Computed effects of interface edits in an antibody Fv against a Vibrio site-specific integrase

The target was a site-specific integrase from Vibrio, possibly a single domain of it; such enzymes cut and rejoin DNA at defined sequences. The starting design was an antibody Fv, one heavy-chain and one light-chain variable domain. Residues are numbered sequentially along each chain. The structures were computed, and whether an edit raised, lowered or preserved binding was likewise judged by computation, not by measurement.

Target sequence: MTLLRQQLIDEMAVRRFSPKTHASYLRWVKELSTTYDLSPDLLTDQQISVYLRTLTTERSLSSSTCAQALNAILFFYRAVLNREF

Starting design, heavy and light chains: VH: QVQLQQSGTELMRPGASVKISCKAFGYTLTFSAMNWMKQRPGQGLDWIGYILPLGGVSTNNRKFKGKATLTVDRSSSTAYMELSSLTSEDSAVYYCARIDADINAFAYWGQGTLVTVSA VL: DIVLTQSPTYLAVSLGQRATISCRASESVTRGDSDQLHWYQQKPGQPPKLLIYRASNLASGIPARFSGSGSRTDFTLTINPVETDDVATYYCQQYVDGRSTFGSGTKLEIK

In the starting model the heavy chain made most of the contacts. In CDR-H1, S32 hydrogen-bonded to D37 and to the backbone of T34 on the target, while A33 paired backbone to backbone with target T35. In CDR-H2, Y50 lay against Y36 and hydrogen-bonded to Q47, L52 covered T35 and Y36, L54 met E58 and R59, and V57 met V50. In CDR-H3, R98 formed a salt bridge with D37, I99 contacted D37 and L38, A101 contacted D37, and N104 contacted L42. The light chain added R31 and Q36 from CDR-L1, both against L42. This design was the first current lead.

The first variant combined heavy-chain Y50->D with light-chain V96->T. Y50 held Y36 and Q47 on the target, while V96, in CDR-L3, only grazed L42. The variant is expected to be a much weaker binder, and the lead was kept. No reliable placement was predicted, so its new contacts are unknown. A likely factor is the loss of the aromatic ring beside Y36, although the two edits were not separated.

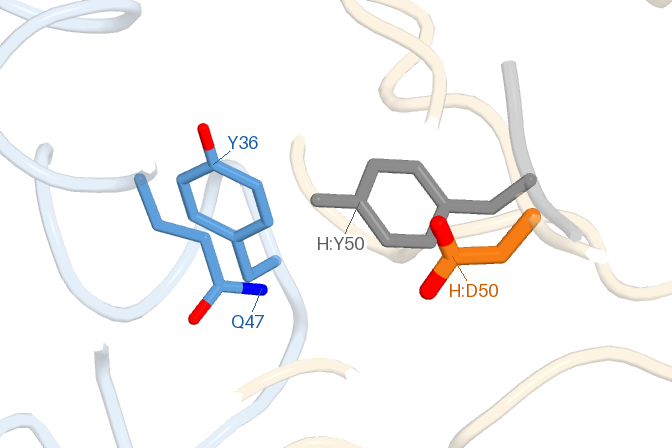
Close-up of heavy-chain Y50->D laid onto the earlier design's pose, with the old side chain gray, the new one orange, and target residues Y36 and Q47 blue. Each close-up shows one of several predicted models, with close polar atoms joined by dashes; the discussion ignores those that don't recur across predictions.

The next variant joined heavy-chain S32->R and light-chain G32->Y, both in the first CDR of their chains. S32 hydrogen-bonded to D37 and the T34 backbone; G32 had no lasting contact. The pair is predicted to strengthen binding, and it became the current lead. Heavy-chain R32 now formed a salt bridge with D37 and touched T34. Light-chain Y32 covered L3, L4, Q7, D41 and L81 and hydrogen-bonded to Q7, and heavy-chain N104 gained contact with L38. Opposite charge at D37 and a broad ring over the leucines probably both suited the site, but their shares are unknown.

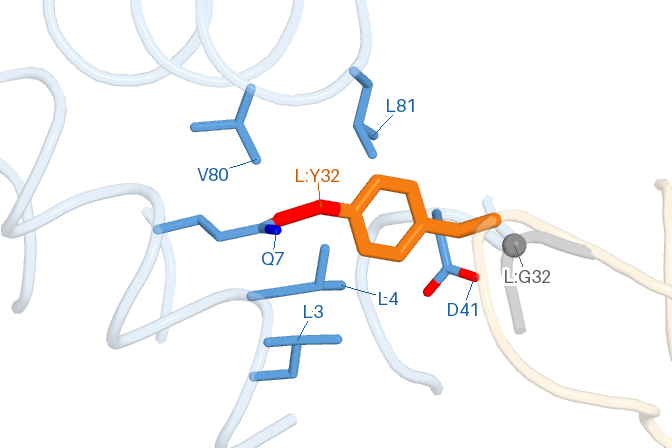
Close-up of light-chain G32->Y with target residues L3, L4, Q7, D41, V80 and L81.

Heavy-chain D100->R followed as a single edit in CDR-H3, where D100 came only marginally close to target D37. This variant is expected to be a much weaker binder, so the lead did not change. The model gave no dependable pose. Arginine's charge should have suited D37, so charge alone does not explain the result; its bulk may have been the difficulty.

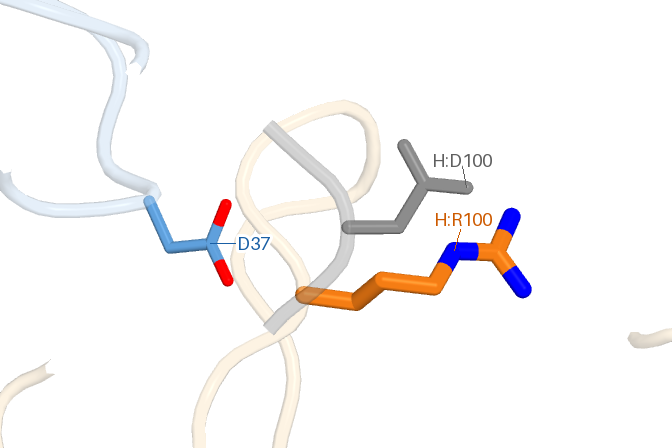
Close-up of heavy-chain D100->R with target residue D37.

Heavy-chain L54->P was then paired with light-chain Y95->R. L54 lay against E58 and R59 from CDR-H2, and Y95 lay against L38 from CDR-L3. Binding is predicted to weaken greatly, and neither edit was carried forward. With no trustworthy pose, the new contacts cannot be described. Placing a charged arginine where a tyrosine had met a leucine is one plausible cause, but this variant could not separate it from the proline.

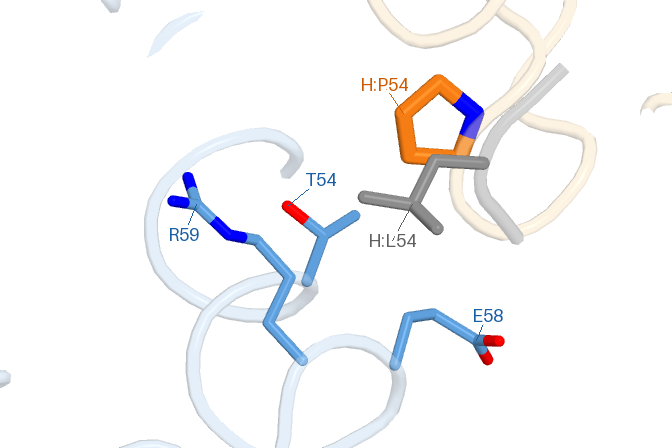
Close-up of heavy-chain L54->P laid onto the earlier design's pose, with target residues T54, E58 and R59.

Heavy-chain A33->V was tried alone. A33 hydrogen-bonded through its backbone to the backbone of T35, and its side chain touched Y36. The variant is expected to be a stronger binder, and it replaced the current lead. V33 kept both contacts, while heavy-chain L52 lost its contact with Y36. The contact pattern therefore does not account for the gain; valine's slightly larger hydrophobic surface beside Y36 may have helped.

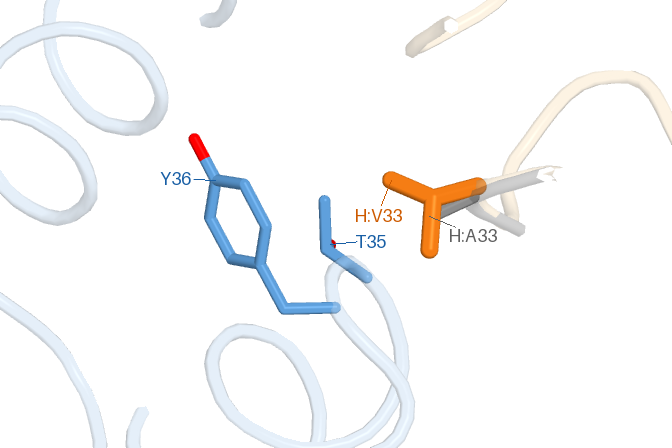
Close-up of heavy-chain A33->V with target residues T35 and Y36.

The same position was edited again as heavy-chain V33->H, together with light-chain Y95->L. V33 had the T35 backbone pairing and the Y36 contact, and Y95 had L38. The variant is predicted to bind far more weakly, leaving the lead in place. No reliable pose emerged. Histidine is more polar than valine and may have suited Y36 less well, but the simultaneous change at Y95 leaves the cause open.

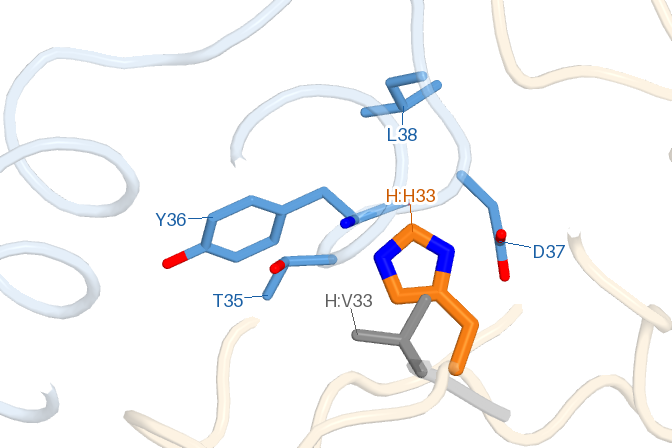
Close-up of heavy-chain V33->H with target residues T35, Y36, D37 and L38.

Heavy-chain P53->R and D100->G were introduced together. P53, in CDR-H2, had no lasting contact, and D100 only grazed D37. The variant is predicted to strengthen binding and became the current lead. Neither R53 nor G100 settled against the target, but the surroundings rearranged. Heavy-chain R32 exchanged its salt bridge with D37 for one with E31 and reached T35; V33 gained D37 but lost its backbone pairing with T35, and A101 left D37. Removing a negative charge near D37 without adding bulk may have helped, though R53 could also have contributed.

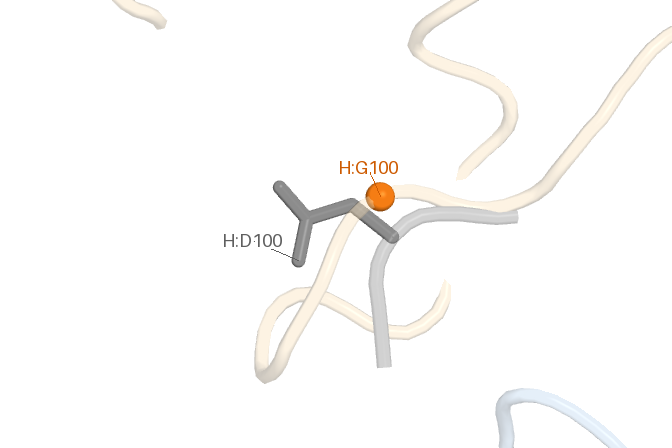
Close-up of heavy-chain D100->G, where no target residue is close enough to be drawn.

Light-chain Y95->F removed only a hydroxyl group from the residue facing L38. The variant is expected to bind about as well as the current lead, which was retained. F95 kept the contact with L38, suggesting that the ring mattered more here than the hydroxyl.

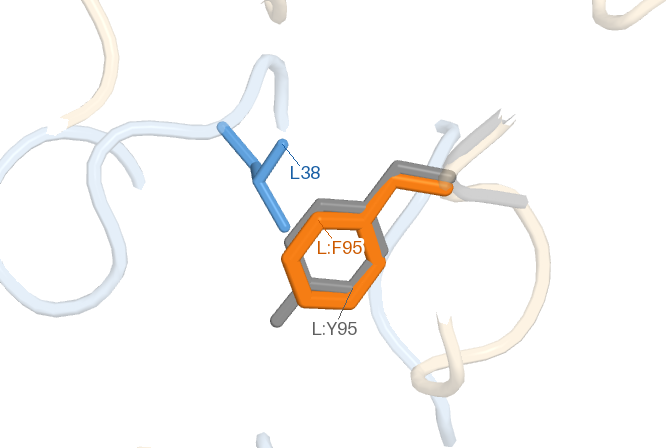
Close-up of light-chain Y95->F with target residue L38.

Light-chain Y95->R was next made alone, again replacing the ring against L38. It is predicted to weaken binding greatly, and the lead stood. The pose was not dependable. Because this was a single edit, arginine at position 95 was enough to cause the predicted loss in this lead, probably because a charged side chain suits L38 poorly. The earlier proline at heavy-chain position 54 therefore remains unjudged.

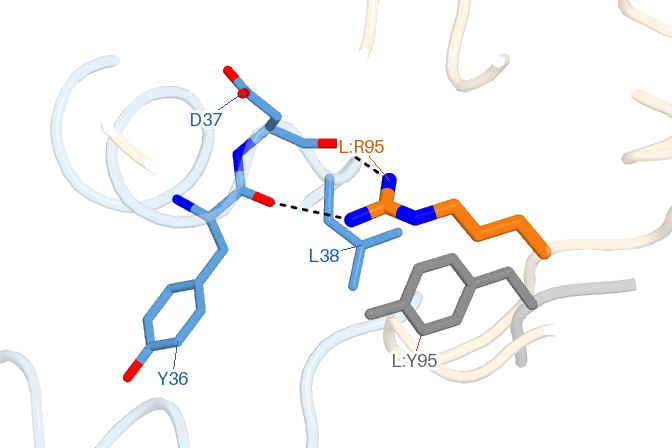
Close-up of light-chain Y95->R with target residues Y36, D37 and L38.

Heavy-chain Y50->R was combined with light-chain R31->F. Y50 still met Y36 and Q47, and R31 lay against L42. The variant is expected to be a much weaker binder, and the lead was unchanged. Its placement was unresolved. Arginine is large and polar but not aromatic, so loss of the ring beside Y36 is again a reasonable suspicion, with the effect of F31 unknown.

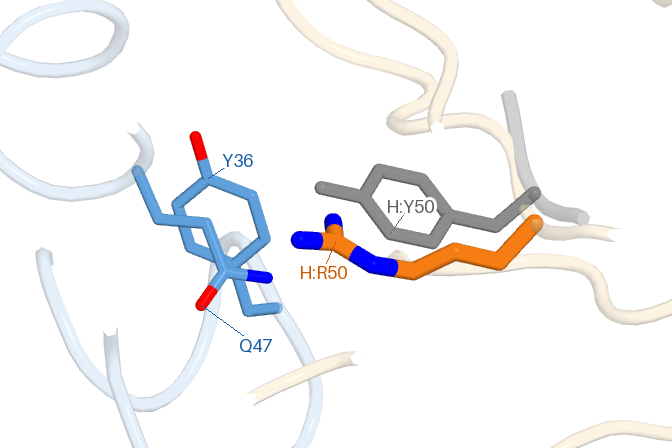
Close-up of heavy-chain Y50->R laid onto the earlier design's pose, with target residues Y36 and Q47.

Two light-chain edits, Y32->R and Y95->N, were then tested together. Y32 covered L3, L4, Q7, D41 and L81 with a hydrogen bond to Q7, and Y95 met L38. Predicted binding fell sharply, and neither edit was kept. No firm pose was obtained. Both edits replaced an aromatic ring near leucines with a more polar side chain, which may explain the loss without assigning it to either.

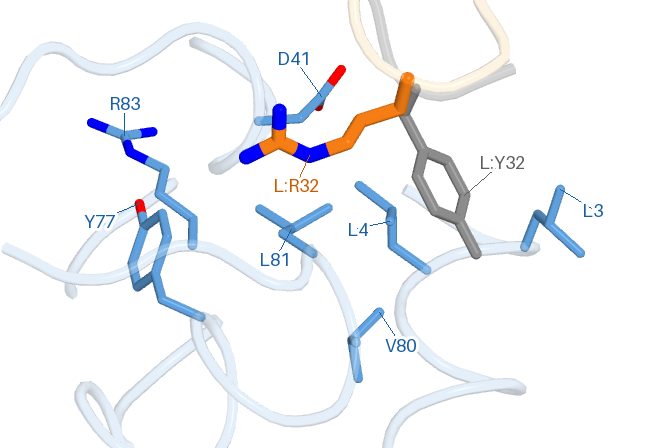
Close-up of light-chain Y32->R laid onto the earlier design's pose, with target residues L3, L4, D41, Y77, V80, L81 and R83.

Heavy-chain N104->L was paired with light-chain R31->H. N104 touched L38 and L42 and hydrogen-bonded to S39 and its backbone; R31 touched L42. The variant is predicted to bind much more weakly, so the lead remained. The pose shifted. L104 kept only L38, H31 kept L42, and heavy-chain R98 and light-chain Y95 lost their packing against D37 and L38, respectively. Leucine's side chain cannot hydrogen-bond to S39, a probable part of the loss.

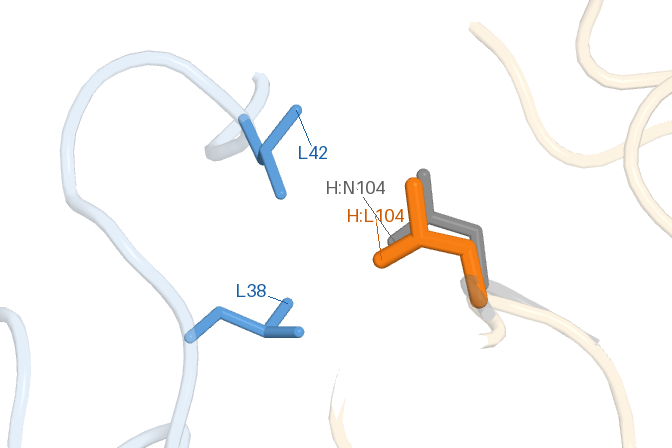
Close-up of heavy-chain N104->L, the old binder laid onto the new pose, with target residues L38 and L42.

In CDR-H2, heavy-chain Y50->N was joined to G55->L. Y50 held Y36 and Q47, while G55 made only slight contact with E58. The variant is expected to be a far weaker binder, and the lead was retained. It had no reliable pose. Asparagine is polar but smaller than tyrosine and lacks its ring, which may have mattered; the leucine's effect was not isolated.

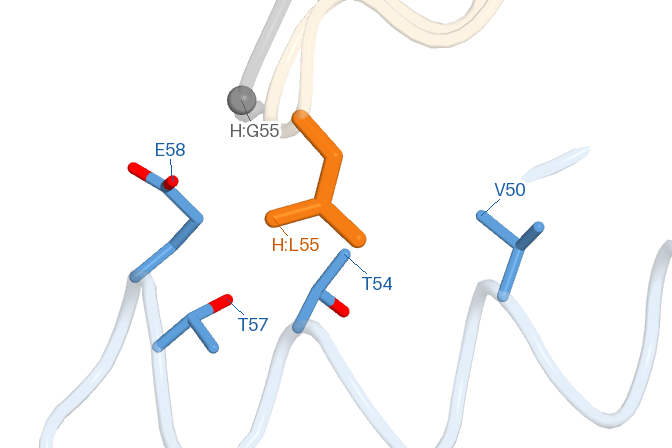
Close-up of heavy-chain G55->L laid onto the earlier design's pose, with target residues V50, T54, T57 and E58.

Heavy-chain I99->Y came with light-chain D33->I. I99 contacted D37 and L38, and D33 contacted L3. The variant is predicted to weaken binding, though less drastically than the variants without a settled pose, and the lead was kept. Y99 held the same two residues and I33 added L4, but heavy-chain N104 lost L38 and light-chain Y32 lost L3. These modest exchanges do not clearly explain the result.

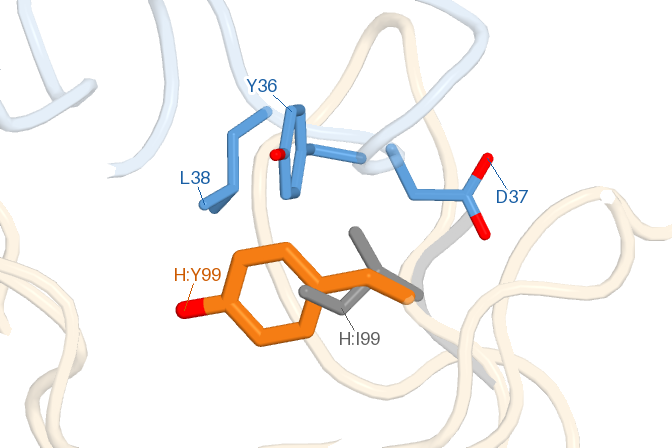
Close-up of heavy-chain I99->Y with target residues Y36, D37 and L38.

Heavy-chain R98->F was combined with light-chain Y32->R. R98 packed against D37 and formed a salt bridge with it; Y32 had its broad contacts and its hydrogen bond to Q7. The variant is expected to be a much weaker binder and was not adopted. F98 found no lasting contact. Light-chain R32 kept L4, D41, L81 and the Q7 hydrogen bond and added one to the V80 backbone, while heavy-chain R32 lost E31 and T35, and L54 lost R59. An uncharged phenylalanine cannot replace the salt bridge with D37, a likely contributor.

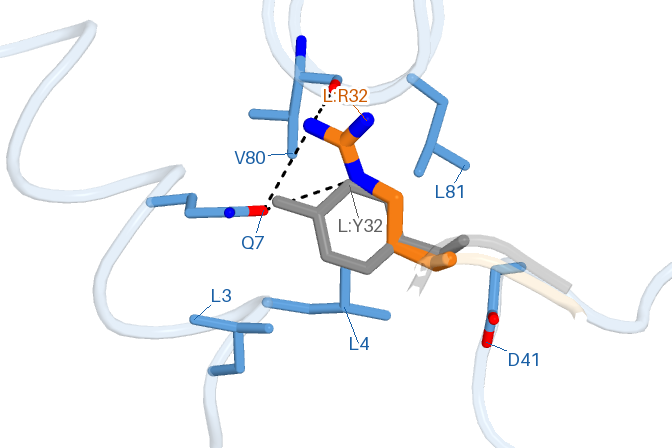
Close-up of light-chain Y32->R with target residues L3, L4, Q7, D41, V80 and L81.

Light-chain G98->R was a single edit in CDR-L3, where G98 brushed L42, T44 and Q47. It is predicted to weaken binding greatly, and the lead did not change. The new arginine packed against L42 and T44 but sat near target R83. Heavy-chain R98 lost its packing against D37, and light-chain Y32 lost L3 and its hydrogen bond to Q7. Repulsion between like charges probably contributed.

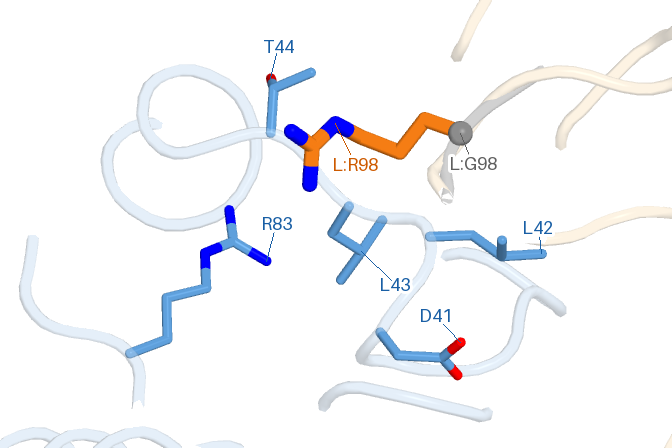
Close-up of light-chain G98->R, the old binder laid onto the new pose, with target residues D41, L42, L43, T44 and R83.

Light-chain Y32->I and Q36->F were made together in CDR-L1. Y32 had its wide contact with the leucines, Q7 and D41, and Q36 lay against L42. Binding is predicted to be much weaker, and the lead stood. F36 kept L42, but I32 barely reached L81; heavy-chain R98 lost its packing against D37, and N104 lost one hydrogen bond with S39. Isoleucine is smaller than tyrosine and cannot hydrogen-bond through its side chain, which fits the shrunken contact.

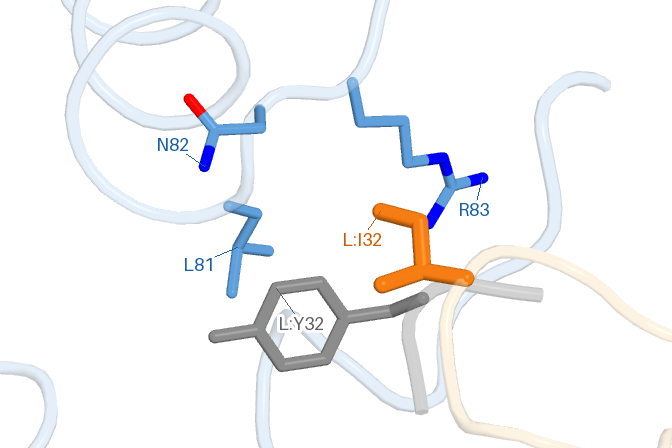
Close-up of light-chain Y32->I, the old binder laid onto the new pose, with target residues L81, N82 and R83.

Heavy-chain R98->N and N104->T changed two CDR-H3 residues at once. R98 had its salt bridge with D37, and N104 had L38, L42 and its hydrogen bonds to S39. The variant is expected to be a far weaker binder, and neither edit was carried forward. No dependable pose was predicted. Neutral asparagine cannot form the salt bridge with D37, a plausible cause, but the role of T104 is unresolved.

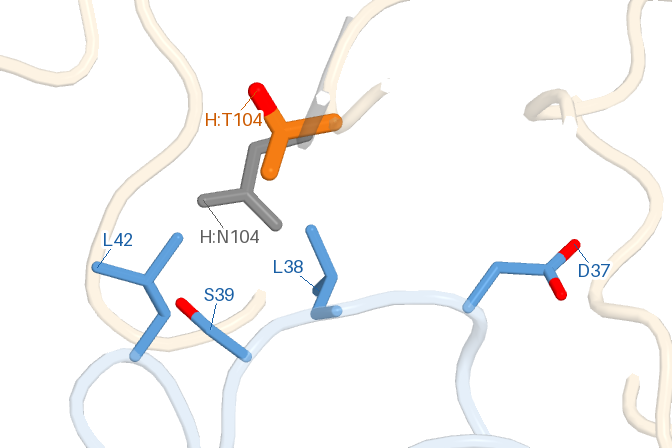
Close-up of heavy-chain N104->T laid onto the earlier design's pose, with target residues D37, L38, S39 and L42.

The overall best design was therefore the one carrying heavy-chain S32->R, A33->V, P53->R and D100->G with light-chain G32->Y. It is predicted to bind much more strongly than the starting design. Its modelled interface also included a salt bridge from heavy-chain framework residue R74 to E58.

Final design, heavy and light chains: VH: QVQLQQSGTELMRPGASVKISCKAFGYTLTFRVMNWMKQRPGQGLDWIGYILRLGGVSTNNRKFKGKATLTVDRSSSTAYMELSSLTSEDSAVYYCARIGADINAFAYWGQGTLVTVSA VL: DIVLTQSPTYLAVSLGQRATISCRASESVTRYDSDQLHWYQQKPGQPPKLLIYRASNLASGIPARFSGSGSRTDFTLTINPVETDDVATYYCQQYVDGRSTFGSGTKLEIK

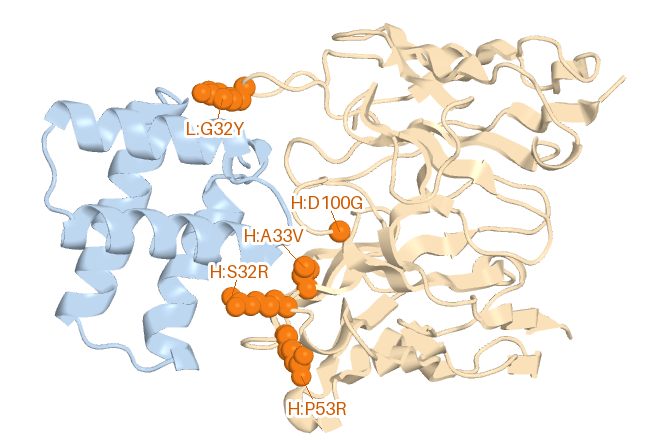
The whole final complex, with the target pale blue, the binder pale orange, and the side chains that differ from the start shown as orange spheres.

Overall, the predictions favor a binder that matches both the acidic and the greasy parts of this site. Heavy-chain positions 32 and 98 appear to want arginine, facing E31 and D37; both replacements at 98 were predicted to be harmful, though always beside another edit. Heavy-chain position 50 seems to need tyrosine against Y36 and Q47, since aspartate, arginine and asparagine all accompanied large predicted losses, again in pairs. Valine is favored at heavy-chain position 33, and asparagine at 104, where it can bond to S39. At heavy-chain position 100, glycine was accepted alongside R53, whereas arginine alone was not.

On the light chain, tyrosine at position 32 is favored over the leucines and Q7, and position 95 wants an aromatic ring on L38, with tyrosine and phenylalanine about equal. The clearest things to avoid, each supported by a single edit, are arginine at light-chain position 95, at light-chain position 98 near R83, and at heavy-chain position 100. Positive charge is thus favored only where it meets the target's acids, and contact alone did not ensure a favorable prediction.